Nanobody variants against a DUF4253 domain-containing protein

The target is a DUF4253 domain-containing protein from Flavobacteriales.

Target sequence: MKNIITYLFFFLALISCEQTKKLNTDETKLIQEINLDQEIAEKIKGLSTGVFEVSKGNKDRDILFEDFQNLKNYSKNLPKAIKIKATAENASQIVKRFKQVLKDKKLIVYKSAENYGNQDDIITILQSDNKFEALIFEATNGVNYDIHTQLIIDRLKDWDSKYGIELDGVGGDFVSGEFKNKPTDIPKFTKEMYDFCPDIVEQGVGSIKGLENTLKESNQFFLWWD

Starting nanobody, numbered sequentially along the chain: QLQLQESGPGLVKPSETLSLTCTVSGGSVNTFNQYWGWIRQPPGKGLEWIGHIFFGGSTKYNPSLENRVTISVDTSKNQFSLKLSSVTAADTAVYYCARGYMRRREPGDFNYRGQGTLVTVSS

Here is the predicted structure of the unmutated complex.
């Protein structure tokens, strides 16, 4: 008797923890266009603070790419993408929770804007089977350091081949993610990272030794050109 | 949802060390682009930034307190802490733990803080 009542209460509590939100008519059309499962979309919206909208990526992409032969025509056949707002913590949870199931449907999910608690962050779901296409779609760059989008992609492809990476955030001036297999020579990697992205030290951690200690403690990476 | 909860003794004797812990839930102290810190508000006065720590150990402290303050992170417990040595009655305040983003331009610019805990320094 008592065990049955305990199991029923526990079971009902587990059911009540799932939060979803229904899509409106416009949202339903958007998710169908990118082949996003309605049940998955409703779970994502339950963690969000807004509605799904069309995303076209970085508005300055064509200007940023105009002098680069392999990129200048990218917007002529732009892949489909949608975006939704969420708090910073929920945005991180959405990316972590749904990355694999969306990948199985040739969708990549990432945080495309971080607004530092002033506004909600933005999550983007891009129709692609190439995680590095997000950097082209968002025109990720550090042009104030002569770091163009393709250079960032080439560095990340090198890290992917050596360590395995997952991308969590891709914006106009930042990229973040995780190593599957952390670099073993941390002092050497720290110097490589600092040379490529000085702002993570100069405006962030505060010292090269501090960056080295951070990389020892985490599988995460964060690149940022201010 | 991010929650920050301060804990520690509410009463500390003069000359002793004030020790507080902040427990983080709904987020992680092990987040590369964030920093974790402490502010306080003495009775009848404004907020005073104490300091913050990036989880790799890099710290910045208020110069007026830096000789007495230590902030540390325990990633295994998802906590960070404050130790303030050699306290006097002037250190009586409401103490808040807080979270900031590395990409915000100003040190000590926290976007979220706990409810606060009163620490009284008295015989």

All structures and outcomes here come from computed predictions, not from measurements of binding.

Trial 1 changes R to K at position 99, in the binder's CDR3. Predicted affinity falls. R99 forms a salt bridge with target E89, whereas the K99 variant cannot be placed reliably on the target. Both residues are positive, so arginine's longer reach or broader charged group may be what matters.

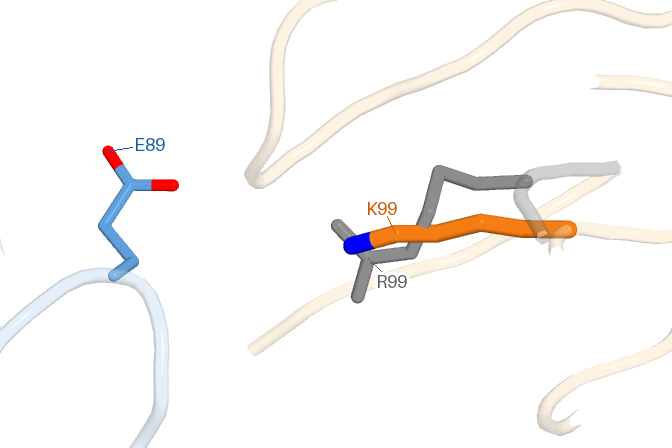
R to K at position 99 near target E89, with the old side chain gray, the new one orange and target residues blue. Only one of the repeated predictions is pictured each time, with dashes for its possible hydrogen bonds; a bond that most other predictions lack is treated as absent in the text.

Trial 2 makes two CDR2 mutations, F to L at position 55 and S to W at position 58. The pair is predicted to strengthen binding greatly, and both are carried forward. S58 meets only target V205, while W58 trades a hydrogen bond there for contact across V205, S207, K209 and G210. L55 keeps target T214 and S218, loses E217 and adds a backbone hydrogen bond to T214. The broad tryptophan ring plausibly buries more surface, but neither mutation is tested alone.

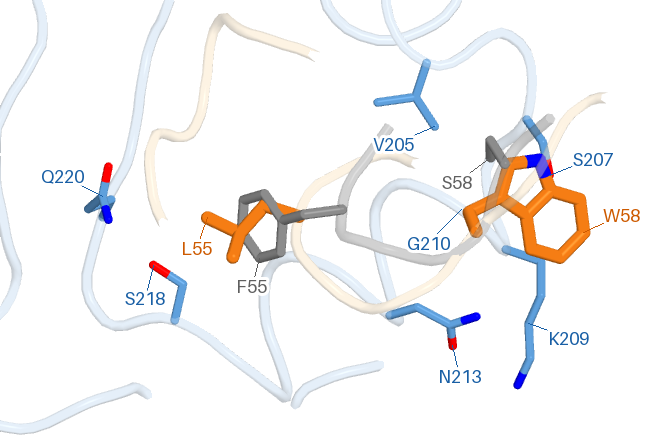
F to L at position 55 and S to W at position 58, with target V205, S207, K209, G210 and S218.

Trial 3 combines F to Y at position 32, in CDR1, with L to D at position 55. Predicted affinity decreases sharply. F32 had rested among target I200, T214, Q220, F221 and F222, and L55 against T214 and S218. The variant has no dependable modelled placement. Burying a hydroxyl or a charge at these sites could be costly, and either may be responsible.

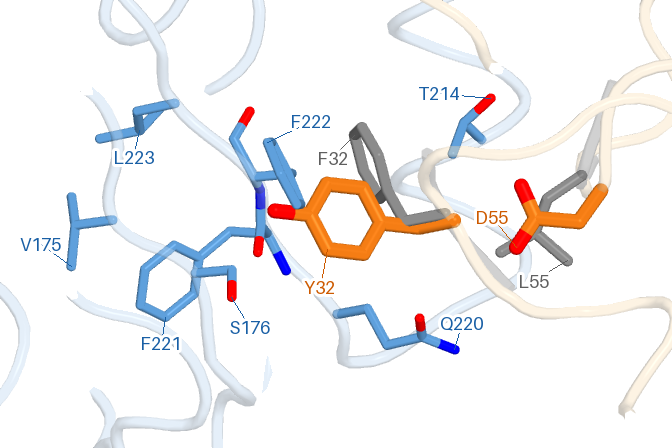
F to Y at position 32 and L to D at position 55, overlaid on the earlier pose, with target T214, Q220, F221 and F222.

Trial 4 changes Y to R at position 101, in CDR3. The variant is predicted to bind far more weakly. Y101 lies against target E114 and Y116, and with R101 the binding arrangement becomes uncertain. Although E114 offers an opposite charge, the site seems to suit the tyrosine ring better than a flexible cation.

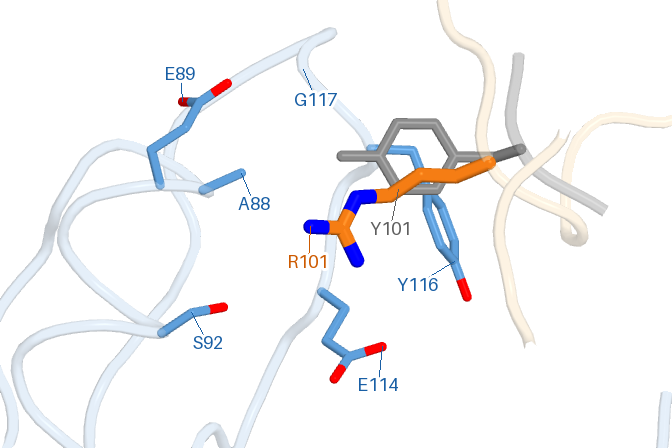
Y to R at position 101, with target E89, E114, Y116 and G117.

Trial 5 pairs N to K at position 33, in CDR1, with L to T at position 55. Together they are predicted to impair binding. K33 replaces a hydrogen bond to target E114 with a salt bridge and also bonds to S176. However, the shorter T55 loses target S218, and binder N30 loses its backbone hydrogen bond to target Q220. The new polar contacts may not repay these losses.

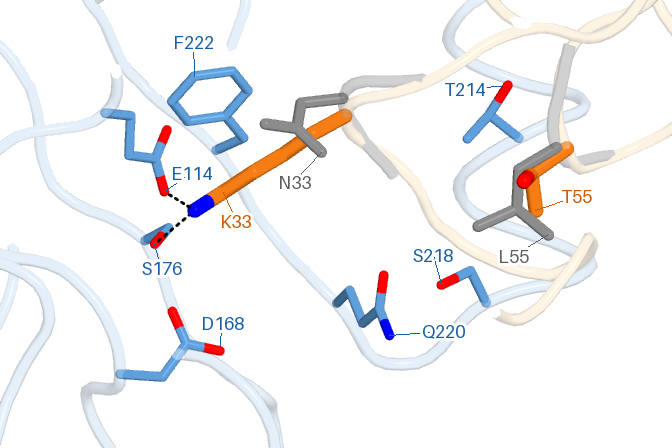
N to K at position 33 and L to T at position 55, with target E114, S176, T214 and S218.

Trial 6 changes R to E at position 104, in CDR3. Predicted affinity is essentially unchanged, and R104 stays. Either side chain leans on target Y116, which suggests that charge at this position matters little in this pose.

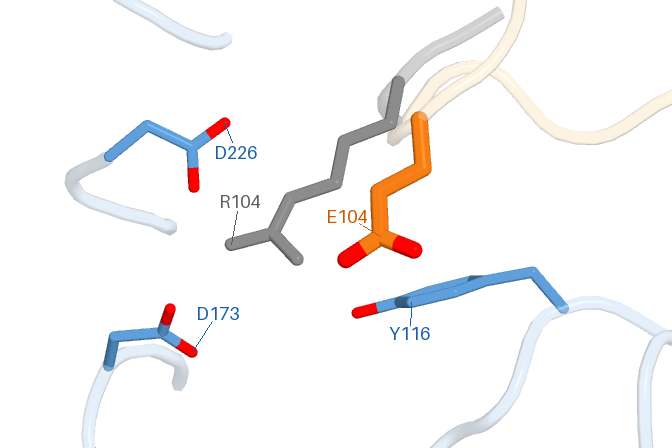
R to E at position 104, with target Y116, D173 and D226.

Trial 7 makes two CDR3 mutations, Y to T at position 101 and R to V at position 103. Predicted affinity falls steeply. T101 keeps target Y116 but loses E114. V103 touches target Y116, F222 and W224, without arginine's hydrogen bond to Y116 or its salt bridges to D173 and D226. The binder also shifts, separating its R99 from target E89. The cost cannot be assigned to either mutation alone.

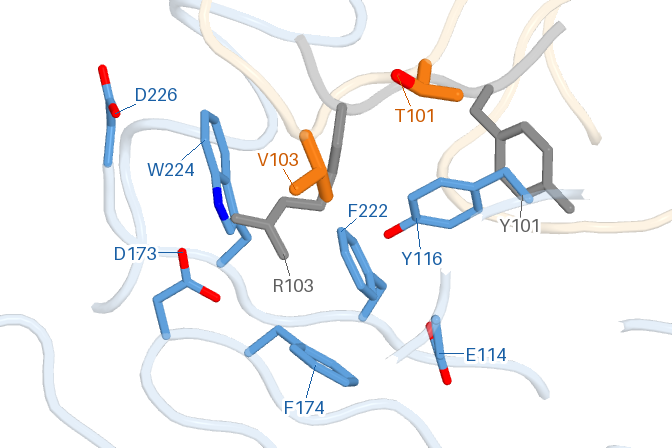
Y to T at position 101 and R to V at position 103, with target E114, Y116, D173, W224 and D226.

Trial 8 changes G to Y at position 56, in CDR2. This is predicted to weaken binding greatly. G56 only grazes target N213, T214 and E217, and the Y56 variant yields no trustworthy pose. There may be no room for a ring beside this target helix, or the loop may need glycine's flexibility.

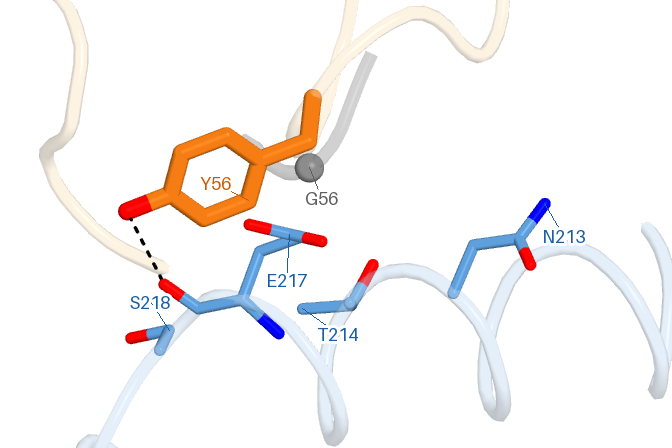
G to Y at position 56, with target N213, T214, E217 and S218.

Trial 9 makes two CDR1 mutations, G to R at position 26 and F to Y at position 32. Predicted affinity decreases substantially. Position 26 makes only glancing contact with target E89 before and after. Y32 keeps most of the contacts of F32 but loses target I200. A hydroxyl may fit poorly in this largely nonpolar pocket, though replacing glycine could also disturb the loop.

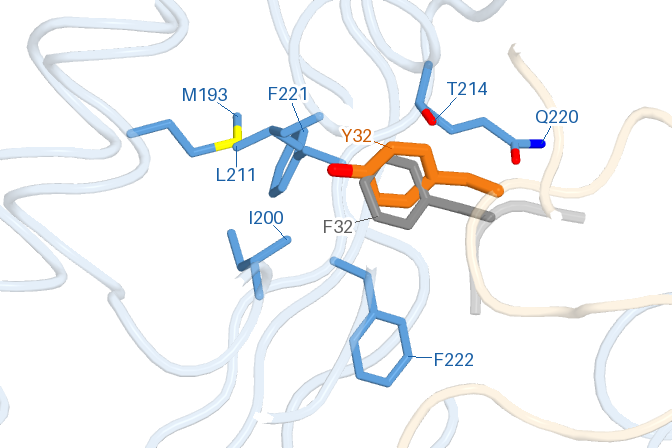
F to Y at position 32, with target I200, T214, Q220, F221 and F222.

Trial 10 changes F to L at position 32. The variant is predicted to bind more weakly. L32 retains the backbone hydrogen bond to target Q220 but does not reach I200, and binder L55 loses its packing against target T214. Leucine is also hydrophobic, so the pocket probably prefers phenylalanine's size and flat shape.

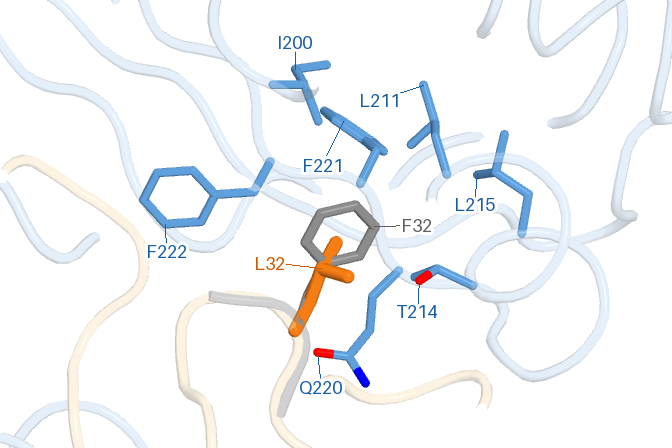
F to L at position 32, with target I200, T214, F221 and F222.

Trial 11 changes R to V at position 105, in CDR3. Predicted affinity rises, making this the best design so far. R105 has no lasting target contact, whereas V105 sits against target G204, and the backbones of both V105 and R104 now hydrogen bond with the backbone of target Q203. The binder moves, and its F32 exchanges target I200 for L215. Valine favors an extended backbone, which may help the loop make this pairing.

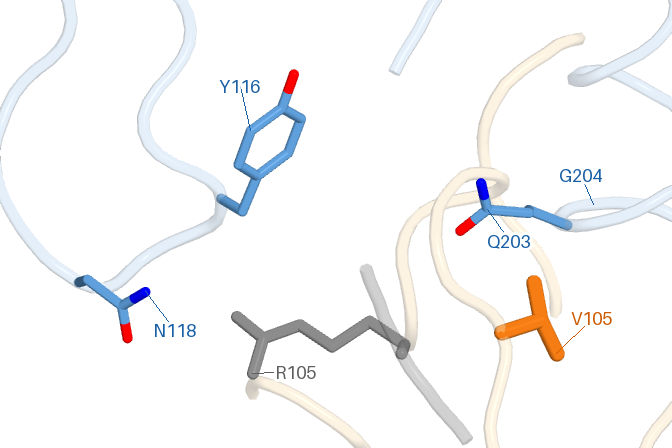
R to V at position 105, with target Y116, N118, Q203 and G204.

Trial 12 changes R to I at position 103. The mutation is predicted to improve binding and is kept. In the shifted pose, R103 already lacks its salt bridges, though it contacts target Y116 and W224. I103 gives up a hydrogen bond to Y116, keeps contact with both rings and adds F222. A branched hydrocarbon likely suits this aromatic patch better than an unpaired charge.

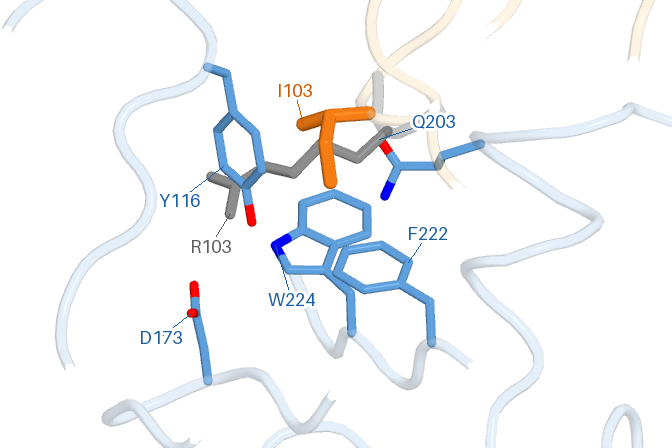
R to I at position 103, with target Y116, F222 and W224.

Trial 13 combines N to F at position 33 with Y to F at position 101. Predicted affinity falls far below that of the best design so far. F33 still touches target F222 but cannot hydrogen bond to E114, while F101 stays against target Y116. The lost bond is a plausible cause, although the missing tyrosine hydroxyl may contribute.

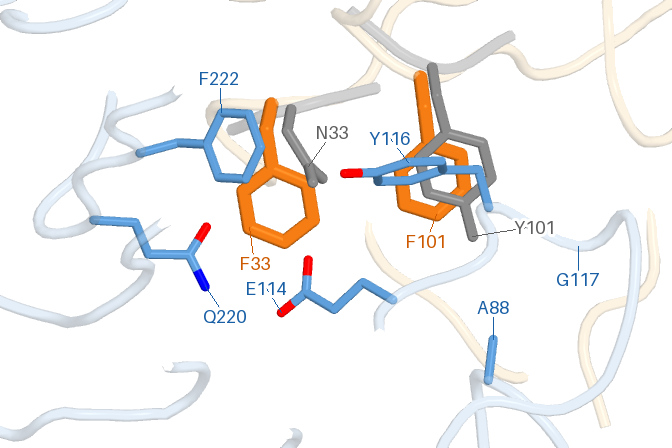
N to F at position 33 and Y to F at position 101, with target E114, Y116 and F222.

Trial 14 pairs L to Y at position 55 with I to P at position 103. These are predicted to weaken binding. Y55 adds contact with target S218 and a hydrogen bond to the E217 backbone, and P103 meets the same aromatic residues as I103. Elsewhere, the hydrogen bonds from binder F32 to target Q220 and from binder N33 to target E114 disappear. The local gains may come at the expense of how CDR1 sits.

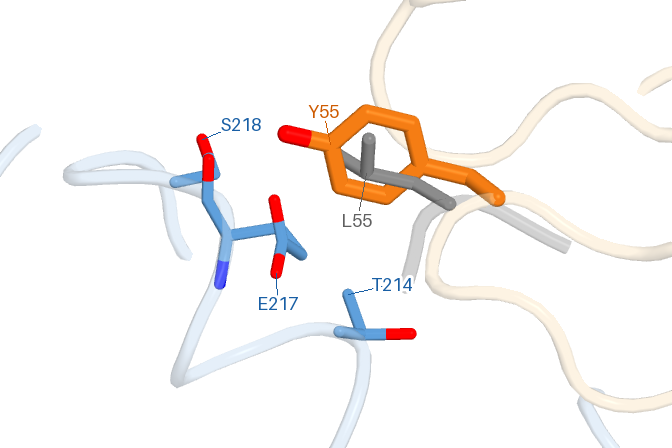
L to Y at position 55, with target T214, E217 and S218.

Trial 15 changes L to H at position 55. The variant is predicted to bind much more weakly. H55 keeps the backbone hydrogen bond to target T214, but its packing moves from T214 and E217 to E217 and S218. The same two CDR1 hydrogen bonds vanish as in trial 14, suggesting that a polar ring here unsettles the neighboring loop.

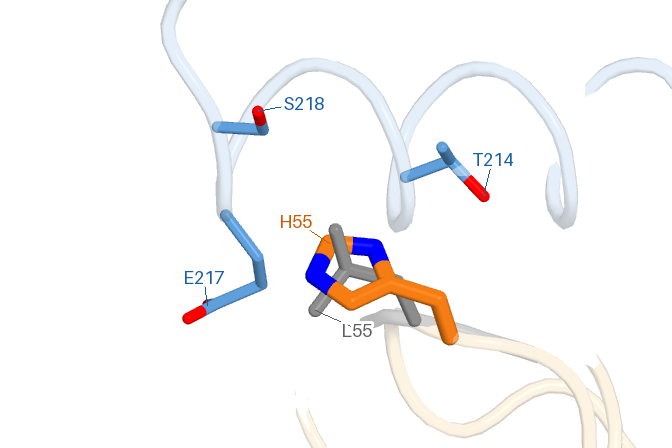
L to H at position 55, with target T214, E217 and S218.

Trial 16 combines N to D at position 33 with R to K at position 104. Predicted affinity decreases markedly. K104 preserves arginine's interactions with target Q203 and W224 and its salt bridge to D226. D33 puts a negative charge beside target E114, where N33 made a hydrogen bond. Repulsion is the likelier explanation, although the mutations are not separated.

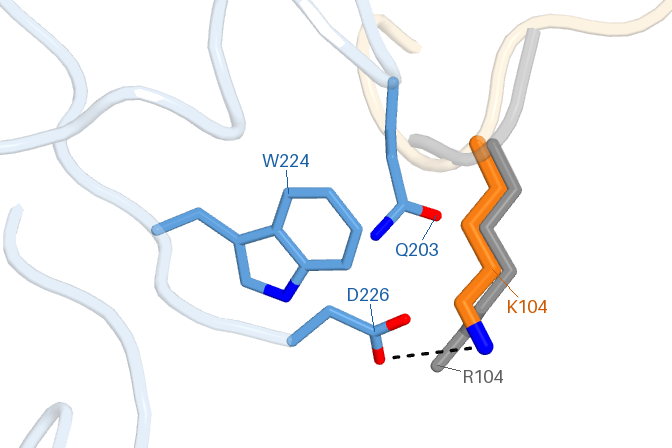
R to K at position 104, with target Q203, W224 and D226.

Trial 17 pairs Y to L at position 101 with R to K at position 104. The combination is predicted to impair binding severely. L101 still touches target Y116, and K104 again keeps arginine's partners. Binder N33 redirects its hydrogen bond from target E114 to Y116, and binder L55 loses target E217. Removing the ring may rearrange this area, but the contacts do not clearly explain so large an effect, and K104 could share the cost.

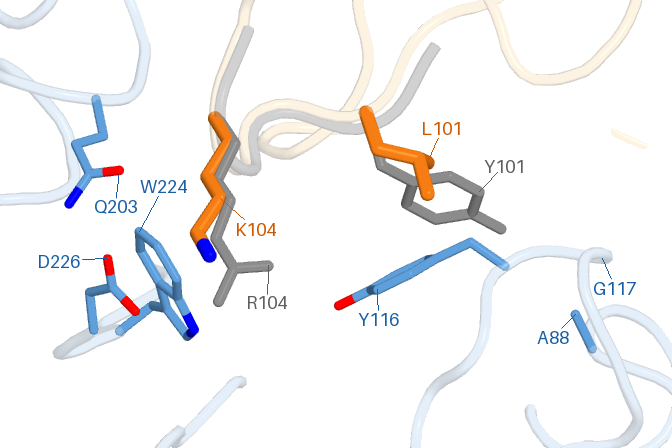
Y to L at position 101 and R to K at position 104, with target Y116, Q203, W224 and D226.

The best design overall comes from trial 12. It carries F to L at position 55, S to W at position 58, R to I at position 103 and R to V at position 105. Its interface is modelled with confidence, and it is predicted to bind far more tightly than the starting nanobody.

Final sequence: QLQLQESGPGLVKPSETLSLTCTVSGGSVNTFNQYWGWIRQPPGKGLEWIGHIFLGGWTKYNPSLENRVTISVDTSKNQFSLKLSSVTAADTAVYYCARGYMIRVEPGDFNYRGQGTLVTVSS

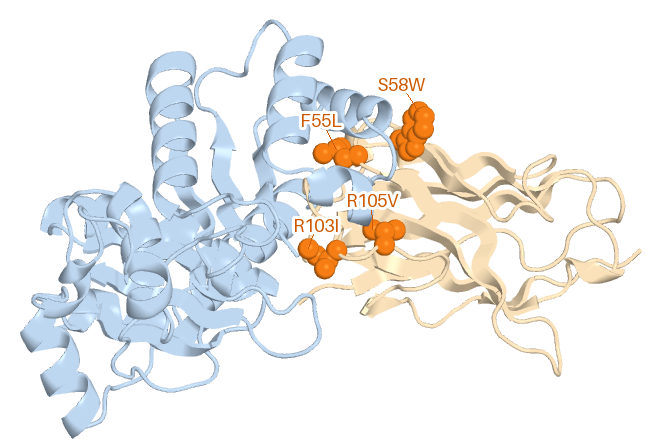
The whole final complex, with the target pale blue, the binder pale orange and side chains that differ from the start as orange spheres.

Against this target, the predictions favor well-fitted nonpolar side chains supported by specific hydrogen bonds. In CDR1, they favor F32 in the pocket around target F221 and F222, and a neutral N33 bonding to target E114. In CDR2, they favor L55 against target T214 and E217, together with a broad W58 across target V205, S207, K209 and G210. In CDR3, they favor Y101 on target Y116, a hydrophobic I103 among target Y116, F222 and W224, and V105 beside target G204. The backbones of R104 and V105 pair with target Q203, and the R104 side chain reaches target D226.

The predictions disfavor leucine at binder position 32, histidine at 55, tyrosine in place of G56 and arginine at 101, as well as lysine at 99 in the starting pose. Evidence from paired mutations, which is less direct, also argues against a hydroxyl on the ring at 32, charged or aromatic residues at 33, other polar residues at 55 and smaller side chains at 101. Added contacts appear to be a poor trade when they displace the hydrogen bonds that hold CDR1.